Side-chain swaps in a nanobody designed against an EthD domain-containing protein

The target is an EthD domain-containing protein from an unclassified Arthrobacter.

Target sequence: MPTSIYFVQTNAVGGEDEEFNHWYDNVHLPEILQIPGFVAAQRFEFDAEATTAPAPDYRYVAVYEVEGSGAEAAAALRRAIPLLQMSETLDASRSLVLYKAITDRIVAP

Starting nanobody, numbered sequentially along the chain: QVQLVESGGGLVQAGGSLRLSCAASGSLSEYDGAGWYRQAPGKQRELVAAILSDDYILYADSVKGRFTLSRDNAKNTVYLQMNSLKPEDTAVYYCNVKKGKRYWGQGTQVTVSS

The two are predicted to dock like this:
Amino acid sequence: MPTSIYFVQTNAVGGEDEEFNHWYDNVHLPEILQIPGFVAAQRFEFDAEATTAPAPDYRYVAVYEVEGSGAEAAAALRRAIPLLQMSETLDASRSLVLYKAITDRIVAP
Amino acid sequence: QVQLVESGGGLVQAGGSLRLSCAASGSLSEYDGAGWYRQAPGKQRELVAAILSDDYILYADSVKGRFTLSRDNAKNTVYLQMNSLKPEDTAVYYCNVKKGKRYWGQGTQVTVSS
Repeated sequence: MPTSIYFVQTNAVGGEDEEFNHWYDNVHLPEILQIPGFVAAQRFEFDAEATTAPAPDYRYVAVYEVEGSGAEAAAALRRAIPLLQMSETLDASRSLVLYKAITDRIVAP
Repeated sequence: QVQLVESGGGLVQAGGSLRLSCAASGSLSEYDGAGWYRQAPGKQRELVAAILSDDYILYADSVKGRFTLSRDNAKNTVYLQMNSLKPEDTAVYYCNVKKGKRYWGQGTQVTVSS
């Protein structure tokens, strides 16, 4: 069970979504999951067809599940950044936030 | 410009060992990181093991316990000791260093037969 999540909001550089998603899915996620404390990840895209909500500032979300100390995972991520293969298709406007779990996982009966 | 020379690849039976070496043209202490990546046919280049200047080492889960990364700053060389090799370790192994930009070697083939 995760103790924290990294909630990462991103955009592709305009017109580069296909290359961005290919890189993210096949290169970036696997590399992040090698970092101590990062145990699972899932990516999401804004679903304009399923909602009447206004378009958000970020089209893509990656949720990384963290086990153990969130502070240690954050430090490990910062140290690993020079080792990651980054893409020029990742837009500079991005958000990366660590949230700690405040409940156990609750599932529908 | 950074020059990287890899050596140590080859053909080995499953369960065997190989040691890869990567000699860098500059001082390793000046690099942000150094390590090994690999690429099997039809797959993306993936991290195997990499080390920062402060000796922090990141390993791929698939190689933990079997591969050991080390460096010798006096020789400006990064080593990858690969033990208990499996057929799925077959790939071209690339040395990489980062000094602002990333610099790659030409690659060395590792082939693990069953």

All structures and binding outcomes here are predictions from modeled complexes, not measurements.

The first design introduces D54W into the binder's CDR2 and is predicted to be the weaker binder. Neither it nor the starting nanobody has a reliable modeled position on the target, so contacts cannot explain the difference.

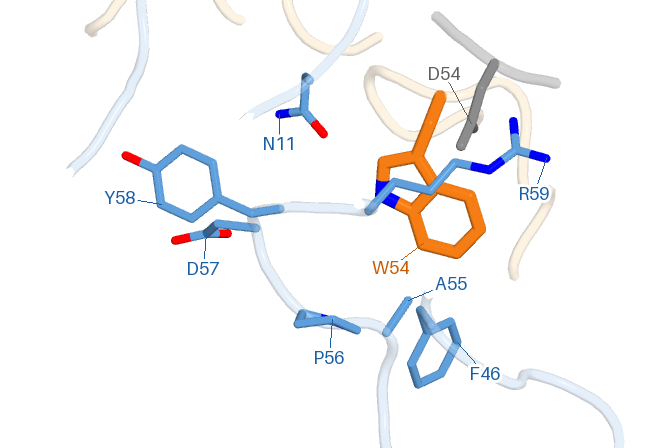
D54W near target N11, F46 and A55 to R59, with the old binder laid onto the new pose, the old side chain gray, the new one orange and target residues blue. In every panel, a dashed line is a polar contact in that particular model; the discussion ignores those that don't recur across predictions.

The D32F swap in CDR1 reduces predicted affinity. An aromatic ring replaces an acid, but the binding mode remains unresolved and offers no explanation.

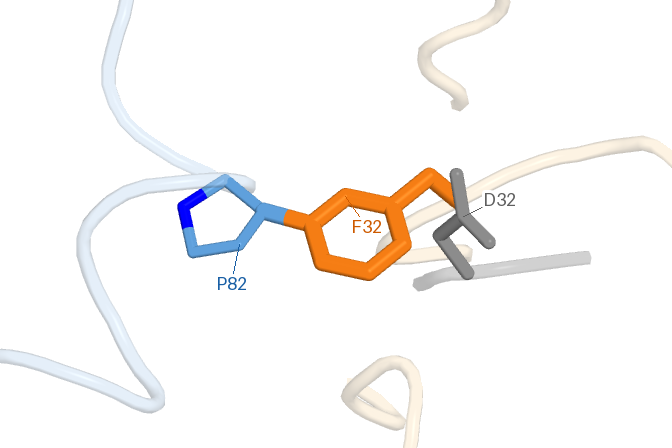
D32F beside target P82.

Grafting L58R onto the starting nanobody loosens its predicted grip. This CDR2 swap trades a hydrophobic side chain for a charged one, with no trustworthy contacts before or after.

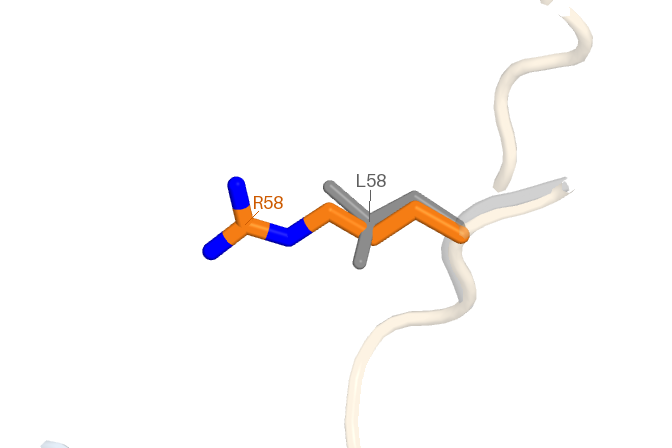
L58R with the old binder laid onto the new pose and no target residue close enough to draw.

The D32P design, also built from the start, is predicted to bind more weakly. Proline restricts the CDR1 backbone, but the placement is again too uncertain to interpret.

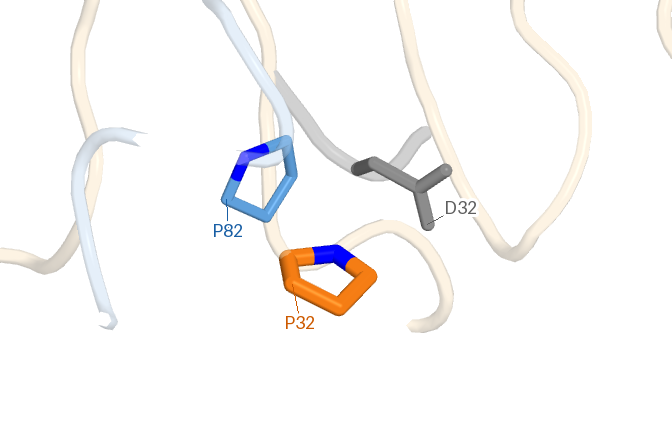
D32P beside target P82.

The G33A swap in CDR1 enhances predicted affinity. The nanobody now takes up a defined position, with the new methyl group just grazing target P82 and L83. So light a contact is unlikely to be the whole explanation; alanine has less backbone freedom than glycine and may steady the loop. G33A is carried forward, and this becomes the best design so far.

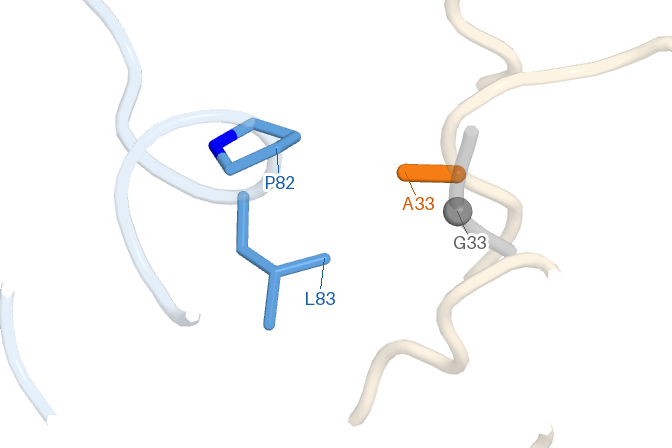
G33A with target P82 and L83.

Adding D54E to the best design so far weakens its modeled hold on the target. Binder D54 forms a salt bridge with target R79, whereas the glutamate design cannot be placed reliably. The charge is unchanged, so the longer side chain may be the difficulty.

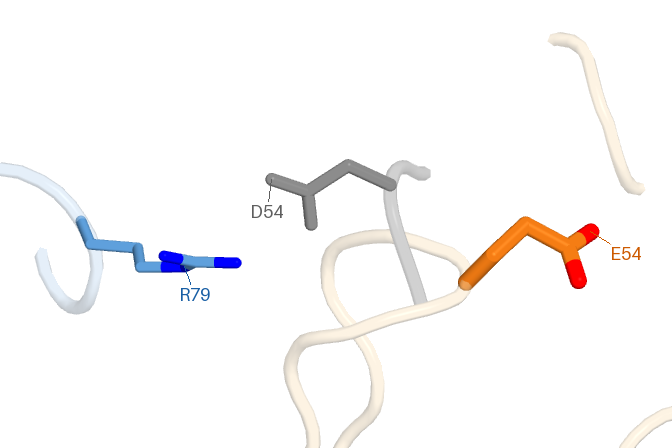
D54E near target R79, with the variant laid onto the earlier design's pose.

The next design carries R102D in CDR3 and is predicted to be the weaker binder. Binder R102 hydrogen-bonds to the backbone of target P82, L83 and L84, where a helix gives way to a loop. With aspartate, the binding mode becomes uncertain. A short acid cannot donate hydrogen bonds to backbone carbonyls as arginine does, which plausibly accounts for the loss.

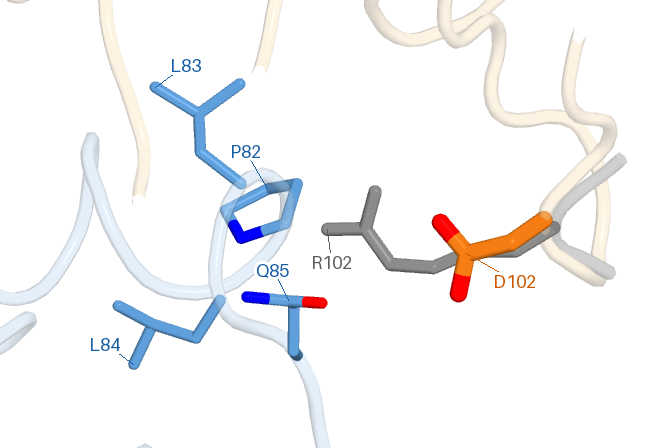
R102D with target P82, L83, L84 and Q85.

The L58W swap is roughly neutral for predicted affinity. Binder L58 rests against target L83, and tryptophan extends that contact to Q34, I35, P36 and A80. Binder D32 also comes to meet target P82, and binder L47 meets L83, but R102 loses its hydrogen bond to the target's L83 backbone. The gains and the loss may offset each other, and leucine stays.

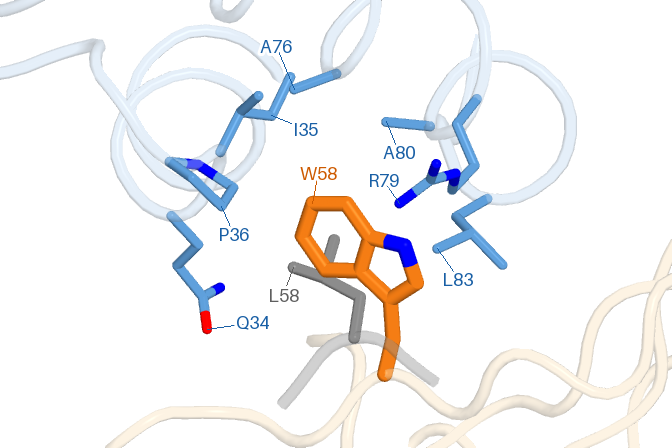
L58W with target Q34, I35, P36, A76, R79, A80 and L83.

Grafting D54W onto the best design so far, which contains A33, greatly loosens its predicted grip. Tryptophan cannot form the salt bridge to target R79, and the complex no longer has a dependable arrangement. Taken with D54E, this suggests that the position suits a short side chain in this design.

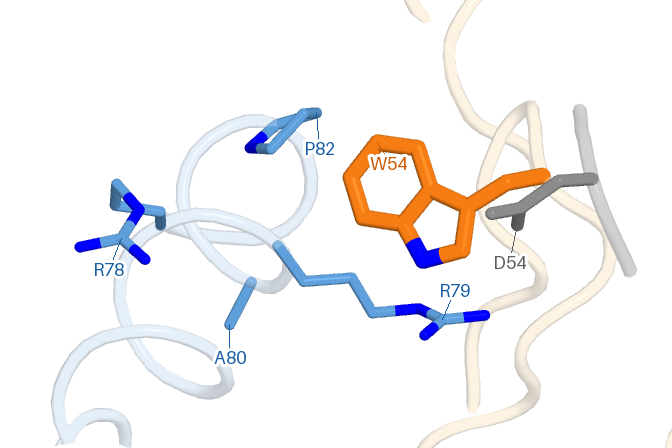
D54W near target R78, R79, A80 and P82, with the variant laid onto the earlier design's pose.

The A50L design, altered in CDR2, is predicted to be a far weaker binder. Binder A50 sits against target L83, while the leucine design finds no convincing placement. Although both side chains are hydrophobic, the larger one probably takes up room that the target's leucine needs.

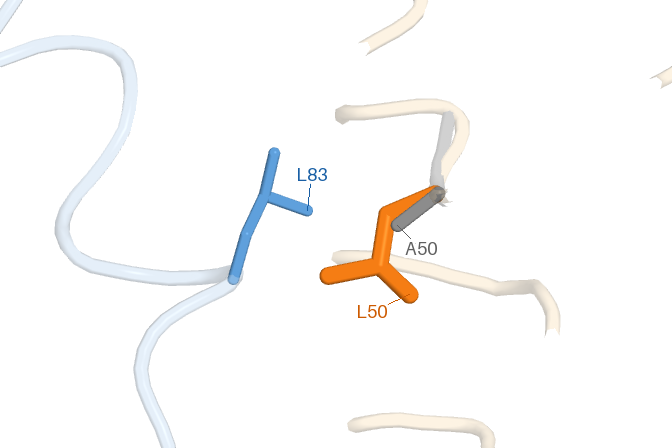
A50L near target L83, with the variant laid onto the earlier design's pose.

The L52N swap in CDR2 greatly enhances predicted affinity. Binder L52 lies against target R79, P82 and L83; asparagine instead hydrogen-bonds to the R79 backbone. Elsewhere, the binder's framework residue L47 gains a backbone hydrogen bond to target E31 and contact with L83, and binder Y56 settles against target A80. The salt bridge from binder D54 to R79 disappears, as does the bond from binder R102 to the L83 backbone, so neither appears essential. The amide may anchor CDR2 in a way that seats the wider surface better. L52N joins G33A in the best design so far.

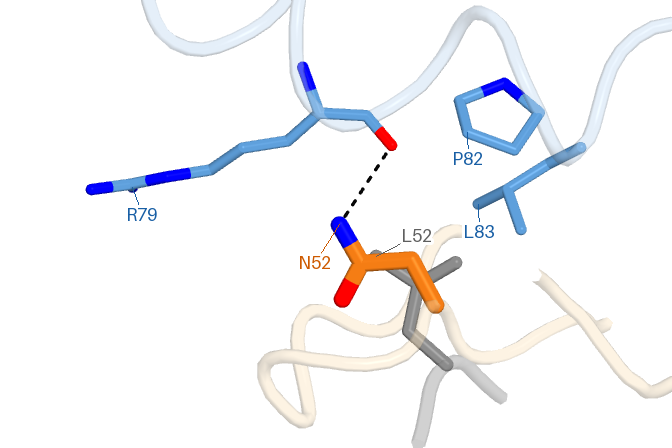
L52N with target R79, P82 and L83.

Introducing L58R into this design sharply weakens its modeled grip. Binder L58 now touches target Q34, I35 and L83, and with arginine the binding mode is no longer clear. Since the bulkier tryptophan was tolerated earlier, the likelier problem is a charge placed against a largely nonpolar patch.

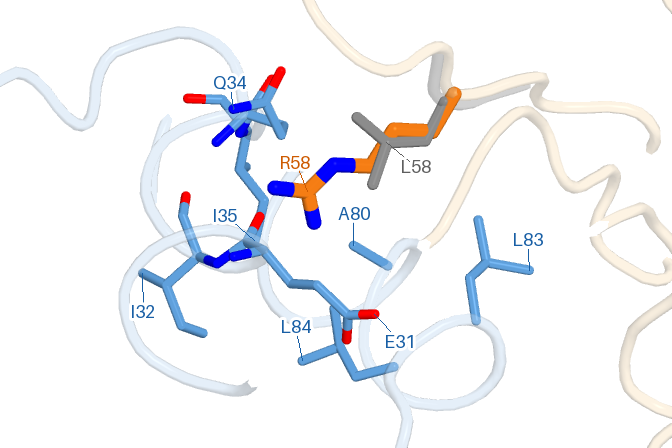
L58R near target E31, I32, Q34, I35, A80, L83 and L84, with the variant laid onto the earlier design's pose.

The R102W design is predicted to bind more weakly than the best design so far. Arginine's hydrogen bonds to the backbone of target P82 and L84 give way to ring contacts with L83 and Q85. Binder Y37 trades its bond to the L83 backbone for bonds to target E31 and Q85, and binder N52 gains contact with L83. Binder A33 and Q44 lose touch with target P82 and V27, respectively. The rearranged contacts apparently do not make up for those lost.

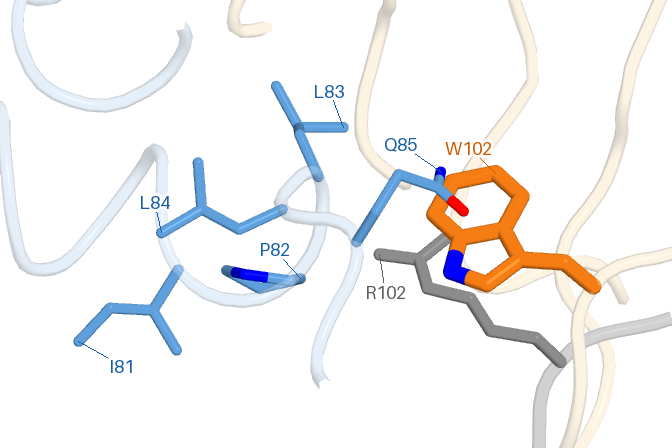
R102W with target I81, P82, L83, L84 and Q85.

The Y56W swap in CDR2 raises predicted affinity. Binder Y56 lies on target R79, A80 and L83, and tryptophan keeps these contacts while also reaching P36 and A76. The larger ring probably covers more of this mostly nonpolar surface without disturbing its neighbors. Y56W is retained alongside G33A and L52N.

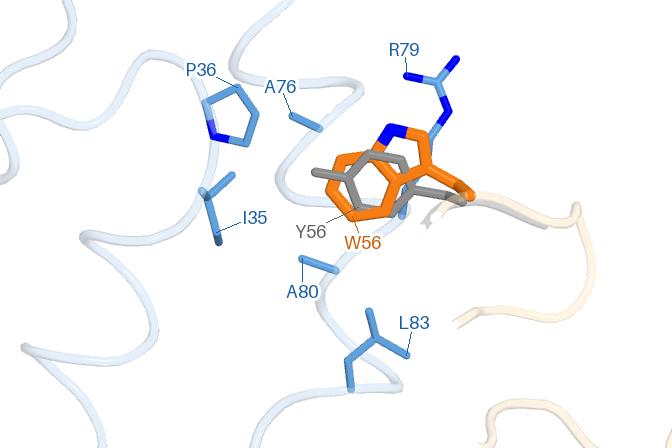
Y56W with target I35, P36, A76, R79, A80 and L83.

Grafting N52T onto the best design so far loosens its predicted grip. Threonine touches target L83 in place of asparagine's hydrogen bond to the R79 backbone. Binder D54 regains its salt bridge to R79, while binder L47 loses contact with L83. As with leucine at position 52, the salt bridge seems a poor substitute for the backbone bond.

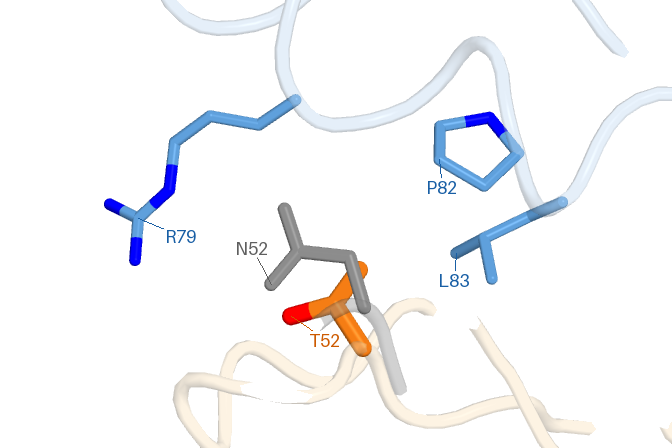
N52T with target R79, P82 and L83.

The R102Y design is predicted to be the weaker binder. Tyrosine keeps a hydrogen bond to the backbone of target L84 but lacks the one to P82, and binder L47 parts from target L83. Together with the aspartate and tryptophan results, this suggests that arginine's long reach and broad donor group best suit this stretch of backbone.

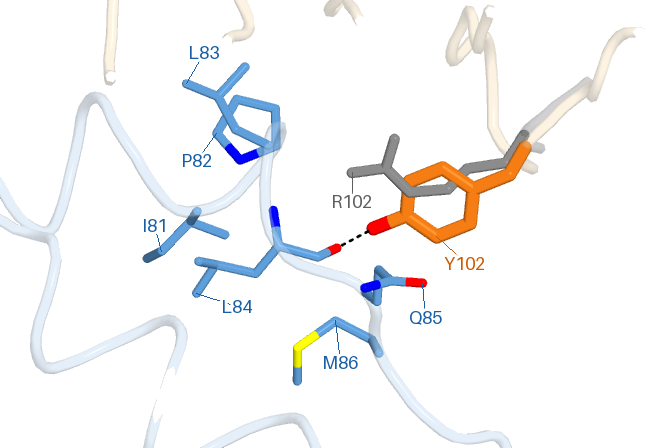
R102Y with target I81, P82, L83, L84, Q85 and M86.

The best design overall combines G33A, L52N and Y56W. It has a confidently modeled interface and is predicted to bind far better than the start.

Final sequence: QVQLVESGGGLVQAGGSLRLSCAASGSLSEYDAAGWYRQAPGKQRELVAAINSDDWILYADSVKGRFTLSRDNAKNTVYLQMNSLKPEDTAVYYCNVKKGKRYWGQGTQVTVSS

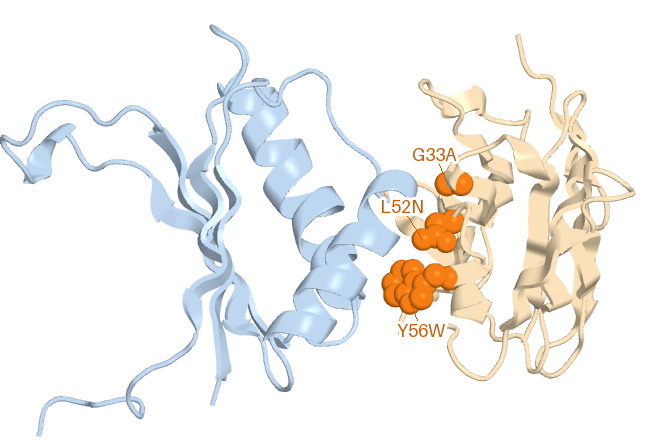
The whole final complex, with the target pale blue, the binder pale orange and side chains that differ from the start as orange spheres.

The predictions favor a binder that surrounds target L83 and its neighbors with nonpolar side chains of suitable size. That means alanine at binder positions 33 and 50, against target P82 and L83, tryptophan at 56 to span P36 and the helix from A76 to L83, and a hydrophobic residue at 58, where tryptophan offered no clear gain over leucine. They also favor hydrogen bonds to the target's backbone, from asparagine at 52 to R79 and from arginine at 102 to P82 and L84. Binder Y37, Q44, R45, L47 and D61 extend the modeled interface through the framework toward target H22, V27, E31, Q34, L83 and Q85, and K98 meets target P82, though none of these binder positions was varied. The predictions disfavor extra bulk at 50, a positive charge at 58, a longer side chain at 54, an acid or aromatic ring at 102, and giving up the backbone bond at 52, even when a salt bridge appears in exchange.